Mutating an antibody Fv against an Oceanobacillus DUF4258 protein

The target is a DUF4258 domain-containing protein from Oceanobacillus: MINIVRQMKMIKKALLNGAIYISDHSKQRMLSRGYQSVDIIRGILSGTINEVQRGFDPVSKADANKFVIEGEDYHGNPIAIVLVESMEGYCLVTTMPPMDKNRFSNVI

The starting Fv, with heavy (HC) and light (LC) chains each numbered sequentially, is: VH: EVQLVESGGGLVQPGGSLRLSCAASGFTVSDDEMTWVRQAPGKGLEWIGYISDDSGSTYYASWAKSRSTISRDTSKNTVYLQMGSLRAEDMAVYYCARRDITDNKLTEAWGQGTTVTVSS VL: AIRMTQSPSSFSASTGDRVTITCQASESTWFNFSWYQQKPGKAPKLLIYYIAFLSSGVPSRFSGSGSGTDFTLTISSLQPEDFATYYCAQFSSSSSRALVFGGGTKVEIK

Folding the sequences together gives this model.
């Protein structure tokens, strides 16, 4: 069982330690959606885990937890951030407005 | 009040070793990220490595990895840096620093440093 | 390993001036970029973390901005106590998890 409060604390520590990774592809996708780094950082710092999904670590090629975090962007608007466990940290999968929980299960 | 006090500096010989201590008060060293940074005379800041809070995992700069060990002793509330195979370029002021997230804000506390002099 | 290039290496300015210091990273960074201030004989002090977030007790005349590889520290109205050397810093997002500092920018008050 995942302790969501402890898990969110671990994610914030990973942000501190440079252990949240983002691919060039994901960077460009989020910029096209109007998100800047500070939006994602604020979203994580203010966020709570609303959903834990089964995911896949693209580095280890193994099953890994995927976390849907809901918080506020730099301007105070709602934001959802999706992370998957990877490389002793987390890989950013996507960022979007939190409109429908089922939408996030289809985003990798 | 949070305080960090580095000690163990002084004169060392080339090829020798050092063991620096960072004694903490006002917090528990295993609760926060603890980092070592050095600064050679007239030069910039250079990261050495850190020890993580919960797991005690250590991470090092590539230049330091083969000859450095960061450890902690929670009973003495102290973090250590051991470094061997010392050279002239290791002459520096060595700082320890605490990194903490409280109320979703990052703060850092730094010691005043301990000076290592390397000479023949 | 990430290399950080700061500009300028030093300069002089008058009280009240708007001061801009730049830092260019050899690799794009998304999250973990910070600025430090260091006065002679003192330990470094964290000014700005996560690109733009002010550390506790840091005056609002300091601001940070940037994205990708280009980052800026701005002092909107330079004060005499701002005479110091400023360092940018970044945690690598590679498996090494290295913290890398820029070479520093010395700000001298006229």
């Amino acid at each position: 069982m995942i302790n969501i409060v402890r898990q969110m604390k671990m994610i914030k520590k990973a942000l501190l330690n440079g252990a949240i990774y983002i691919s060039d592809h994901s960077k460009q996708r989020m910029l096209s959606r109007g998100y800047q780094s500070v939006d994602i950082i604020r979203g994580i710092l203010s966020g709570t885990i609303n959903e834990v999904q089964r995911g896949f670590d693209p580095v280890s090629k193994a099953d890994a937890n995927k976390f849907v975090i809901e918080g506020e962007d730099y301007h105070g608007n709602p934001i959802a951030i999706v992370l998957v466990e990877s490389m002793e940290g987390y890989c950013l999968v996507t960022t979007m407005p939190p409109m429908d929980k089922n939408r996030f299960s289809n985003v990798i | 009040e949070v305080q960090l006090v580095e000690s163990g500096g002084g004169l060392v010989q080339p090829g020798g070793s050092l063991r620096l201590s960072c004694a903490a008060s006002g917090f528990t060293v295993s609760d926060d990220e603890m980092t070592w940074v050095r600064q050679a005379p007239g030069k910039g800041l250079e990261w050495i490595g850190y020890i993580s809070d919960d797991s005690g995992s250590t991470y090092y700069a590539s230049w330091a990895k083969s000859r450095s060990t960061i450890s902690r002793d929670t009973s003495k509330n102290t973090v250590y840096l051991q470094m061997g195979s010392l050279r002239a370029e290791d002459m520096a002021v060595y700082y320890c620093a605490r990194r903490d997230i409280t109320d979703n804000k990052l703060t850092e506390a730094w010691g005043q440093g301990t000076t290592v002099t390397v000479s023949s | 390993a990430i290399r950080m290039t700061q500009s300028p290496s030093s300069f002089s300015a008058s009280t009240g001036d708007r001061v801009t210091i730049t830092c260019q990273a050899s690799e794009s960074t998304w999250f973990n970029f910070s600025w430090y201030q260091q006065k002679p004989g003192k330990a470094p002090k964290l000014l700005i973390y996560y690109i733009a977030f002010l550390s506790s007790g840091v005056p609002s005349r300091f601001s940070g901005s940037g994205s990708g590889t280009d980052f800026t520290l701005t002092i909107s109205s330079l004060q005499p106590e701002d005479f110091a050397t400023y360092y940018c810093a970044q945690f690598s997002s590679s498996s090494s998890r290295a913290l890398v500092f820029g070479g520093g920018t010395k700000v001298e008050i006229k």

All structures and effects come from computer prediction, with nothing measured in a lab.

With LC W30E and LC R97Q, interaction with the target is predicted to be favoured over the starting design. The tryptophan lies across target I22, K27, M30, L31, S37 and I40; the glutamate covers less but forms a salt bridge with K27, which may compensate. LC Q97 gives up the salt bridge to target E88, while LC S93 picks up target A19 and Y21. This mutant becomes the reference, on which further mutations are made.

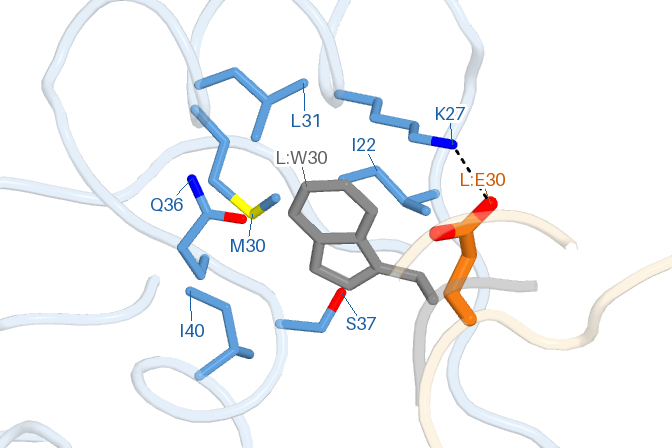
LC W30E beside target I22, K27 and S37, with the old side chain gray, the new one orange and target residues blue. Throughout, dashed lines are the polar contacts of just the one model drawn; the description keeps to bonds found in a majority of the models.

After LC Y50R and LC F53R, predicted binding is far worse than that of the reference. The original rings cover a largely hydrophobic patch including target L15, V38, I41 and L45. The mutant cannot be placed reliably, but arginines probably suit this surface poorly, especially beside target R42.

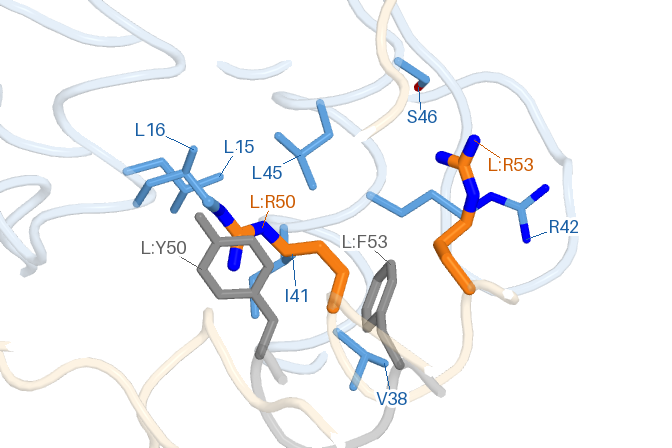
LC Y50R and F53R with target L15, V38, I41, R42 and L45.

In our computational screen, HC D53S with LC S92G is predicted to weaken binding. The serine replaces a salt bridge to target K13 with a hydrogen bond, though HC D54 takes over the charge pairing. LC S93 loses target A19 and Y21, perhaps because the neighbouring glycine loosens its loop.

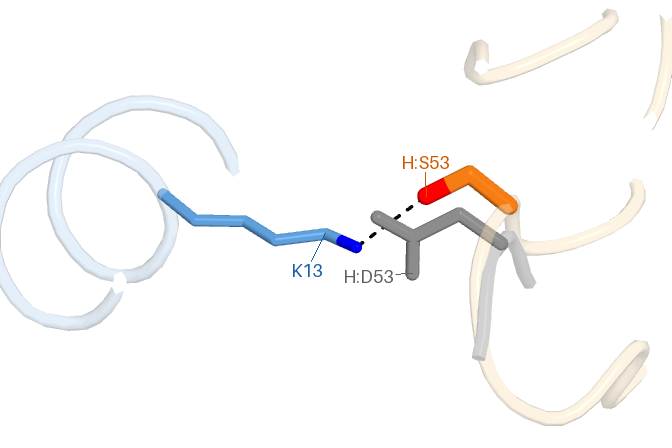
HC D53S next to target K13.

When introduced into the reference, LC F31V and LC S92Q are expected to impair binding severely. Valine keeps target L15 and I41 but loses I20, S37 and I40, suggesting it is too short for this hydrophobic site. LC E30 also stops packing against target I22 and K27. LC Q92, like the serine, only grazes the target.

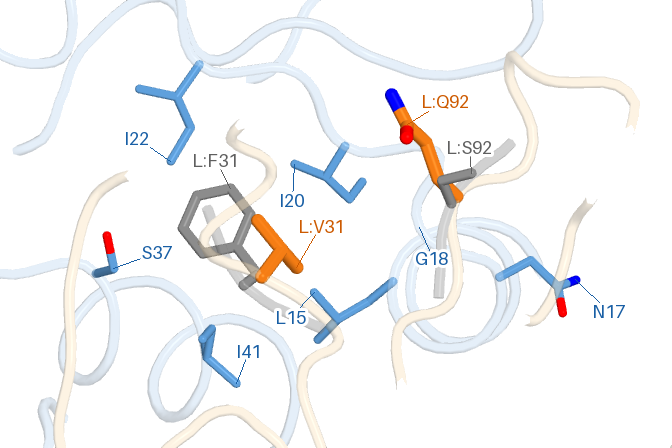
LC F31V and S92Q among target L15, N17, G18, I20 and I41.

The modelled grip of the LC A52Y, LC S92H mutant loosens. The tyrosine rests on target V38, which alanine hardly reaches, but LC F53 loses target Y74, so the added ring may crowd its neighbour. The histidine only brushes target N17.

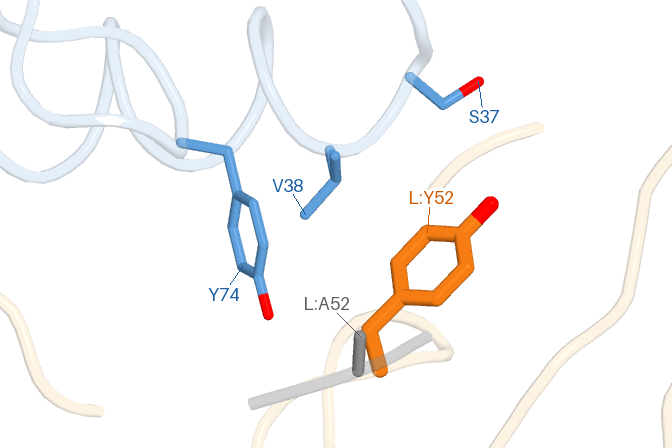
LC A52Y near target S37, V38 and Y74.

With LC F31N and LC F53Y, interaction is predicted to be strongly disfavoured. No dependable structure emerges, so the new contacts are unknown. A polar amide plausibly fits badly among target L15, I20 and I41, though the added hydroxyl at LC 53 could also contribute.

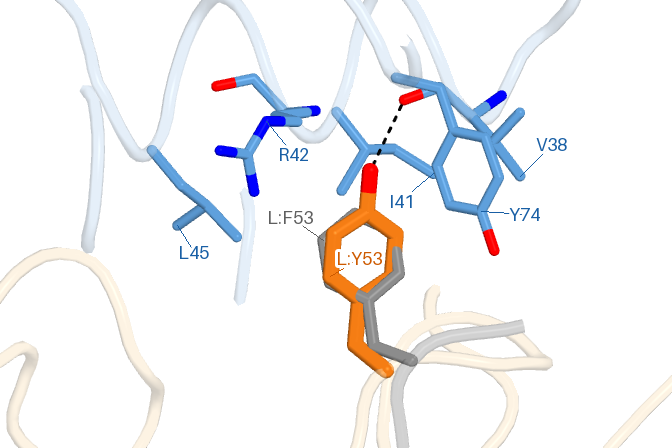
LC F53Y with target V38, I41, R42 and Y74.

After HC T102I and LC S92L, computed binding is on par with that of the reference, which is retained. Neither side chain at HC 102 makes lasting contact, and LC L92 merely skims target N17, so the added hydrophobic surface apparently finds little to cover.

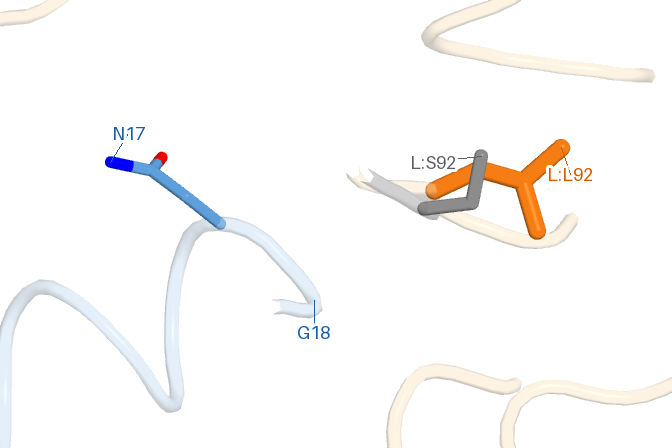
LC S92L beside target N17 and G18.

The screen predicts that HC R99I with LC N32W greatly weakens binding. Both original residues hydrogen bond to the backbone of target L16, and neither replacement does. The tryptophan keeps a bond to target L15 and adds packing there and on G18 and I20, but HC L106 and LC S93 lose contacts. Extra bulk seems a poor substitute for the backbone bonds.

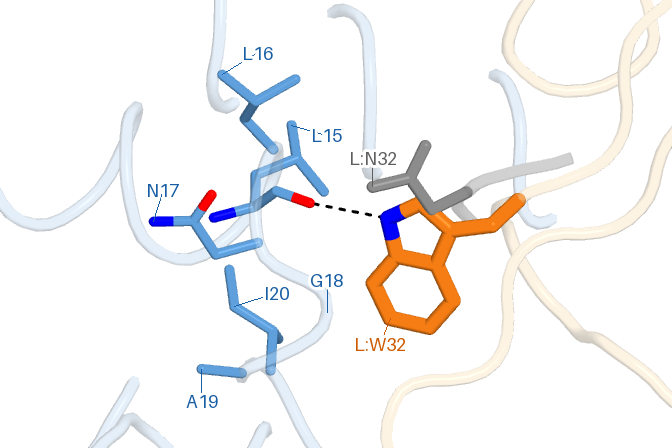
LC N32W along target L15 to I20.

Introducing LC F53L and LC S92A is expected to impair binding. Phenylalanine lies against target V38, I41, R42 and Y74, whereas leucine scarcely reaches the surface, suggesting that this patch needs a broad ring as well as hydrophobicity. LC 92 remains marginal.

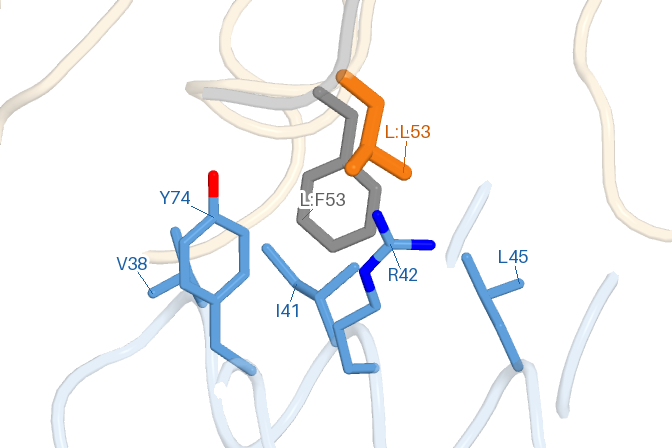
LC F53L facing target V38, I41, R42 and Y74.

With HC I101W and LC N32Y, the predicted grip loosens. The tryptophan covers target L16 and L45, as isoleucine already does. The tyrosine trades backbone hydrogen bonds at target L15 and L16 for a bond at I20, and HC R99 and HC L106 stop packing against L16. The larger rings may disturb the fit there.

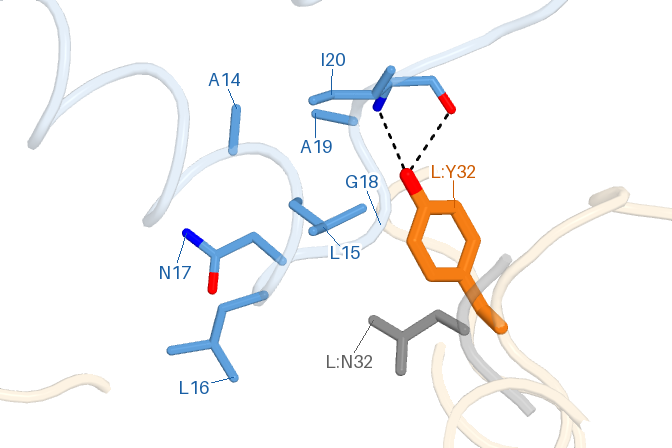
LC N32Y alongside target A14 to I20.

In the LC E30R, LC N32T mutant, interaction is computed to be disfavoured. Arginine loses the salt bridge to target K27, as expected of like charges, and the backbone bond to target S37 also goes. Threonine bonds to the target backbone at L15 and G18 instead of L15 and L16. Either change could be responsible.

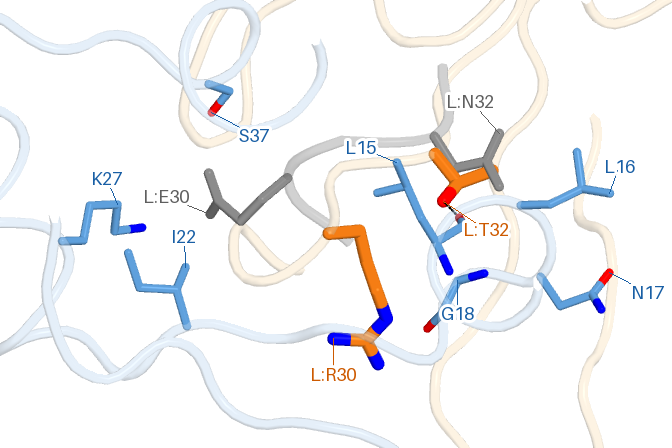
LC E30R and N32T with target L15, L16, G18, K27 and S37.

After HC D32N and LC Q97R, predicted binding is worse than that of the reference. HC 32 has no stable contact in either form. The restored arginine only grazes target N17 and does not recover its salt bridge to target E88, while LC S93 loses target A19 and Y21, a possible source of the cost.

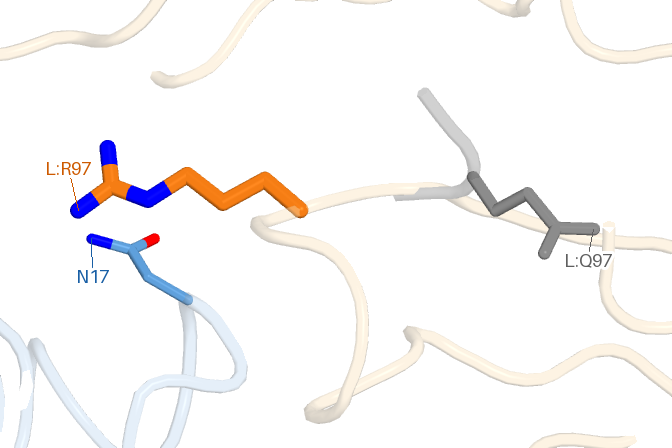
LC Q97R near target N17, with the old binder overlaid on the new pose.

In the screen, LC T29N with LC F31I is predicted to strengthen binding. Isoleucine keeps target I20 and I41 and adds I22, while giving up L15, S37 and I40. A carbon longer than valine, it may fit this site well without a ring. LC N29 stays peripheral, though its share cannot be separated. This mutant becomes the reference.

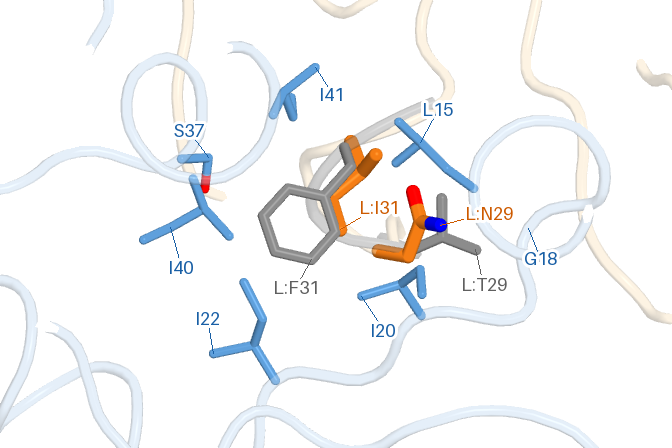
LC T29N and F31I among target G18, I20, I22 and I41.

When introduced together, HC D53W and LC F53Q are expected to impair binding severely. The tryptophan spreads over target R6, K9, M10 and K13, and HC D100 supplies a replacement salt bridge to K13. The glutamine holds none of the phenylalanine's contacts, again pointing to a need for the ring at LC 53.

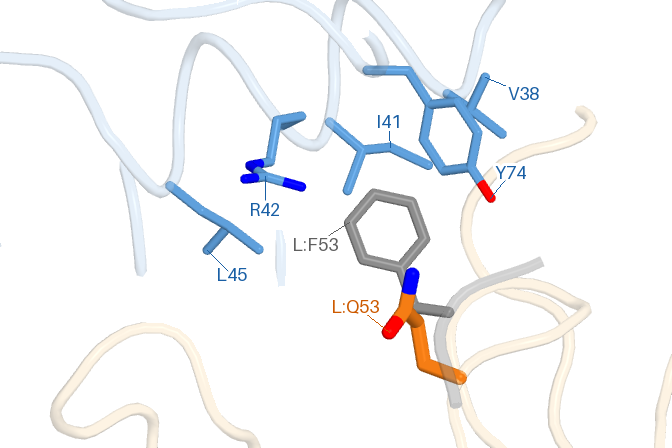
LC F53Q with target V38, I41, R42, L45 and Y74.

The modelled grip of the HC D32N, HC D53S mutant tightens. HC N32 has no lasting contact and HC S53 gives up the salt bridge to target K13, so the contacts do not explain the gain. Each mutation appears above in a poorer mutant, suggesting that its partner or the background matters. Both are carried forward.

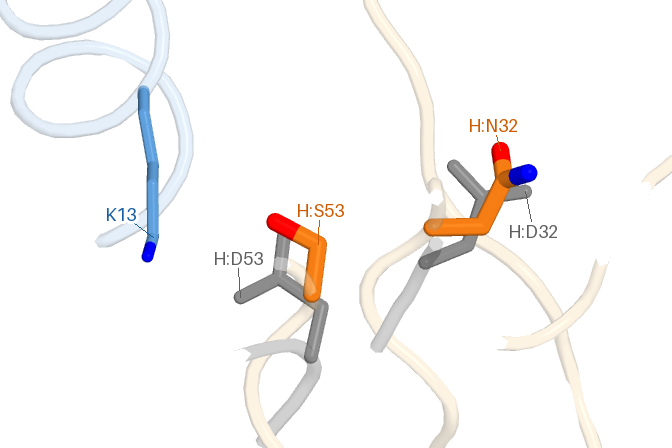
HC D32N and D53S with target K13.

With HC D54Y and LC Y50S, interaction is predicted to be strongly disfavoured. HC Y54 forfeits the salt bridge to target K13. LC S50 keeps target I41 but loses packing on L15 and L45 and the hydrogen bond to the L15 backbone. Both losses plausibly matter.

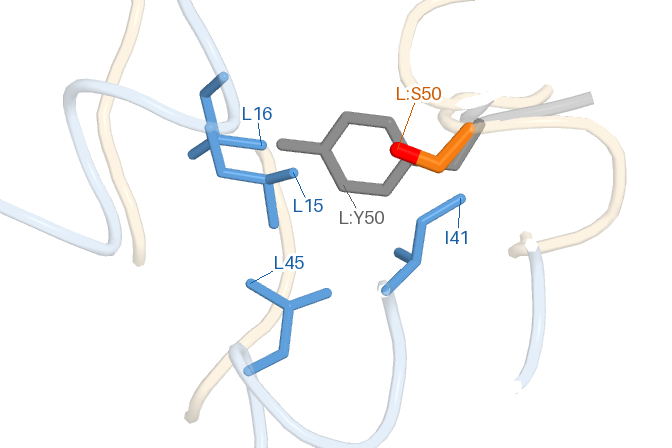
LC Y50S beside target L15, L16, I41 and L45.

The best design carries HC D32N and D53S with LC T29N, W30E, F31I and R97Q. It has a confidently modelled interface and is predicted to bind far better than the starting Fv: VH: EVQLVESGGGLVQPGGSLRLSCAASGFTVSDNEMTWVRQAPGKGLEWIGYISSDSGSTYYASWAKSRSTISRDTSKNTVYLQMGSLRAEDMAVYYCARRDITDNKLTEAWGQGTTVTVSS VL: AIRMTQSPSSFSASTGDRVTITCQASESNEINFSWYQQKPGKAPKLLIYYIAFLSSGVPSRFSGSGSGTDFTLTISSLQPEDFATYYCAQFSSSSSQALVFGGGTKVEIK

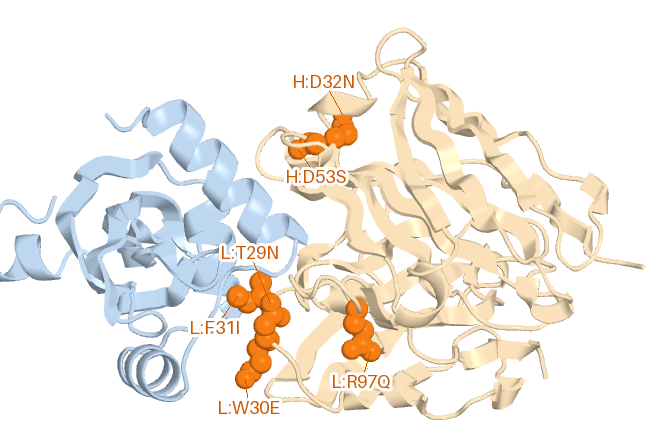
The final complex, with the target pale blue, the binder pale orange and mutated side chains as orange spheres.

The predictions favour a binder that covers the target's hydrophobic surface around L15, I20, V38, I41 and L45, using tyrosine at LC 50, phenylalanine at LC 53 and a nonpolar side chain larger than valine, such as isoleucine, at LC 31. HC I101, HC N104 and HC L106 extend the cover over target L16 and L45. LC N32 and HC R99 supply hydrogen bonds to the target backbone at L15 and L16.

Around this core, the predictions favour acidic residues at LC 30 and HC 54, facing target K27 and K13, with HC E33 bonded to target N17 and LC S93 against target A19 and Y21. They disfavour mutants that put charged or small side chains in place of the LC 50 and 53 rings, bulky aromatics at LC 32 or 52, or a positive charge at LC 30. Because all the mutations come in pairs, these single-position preferences remain inferences.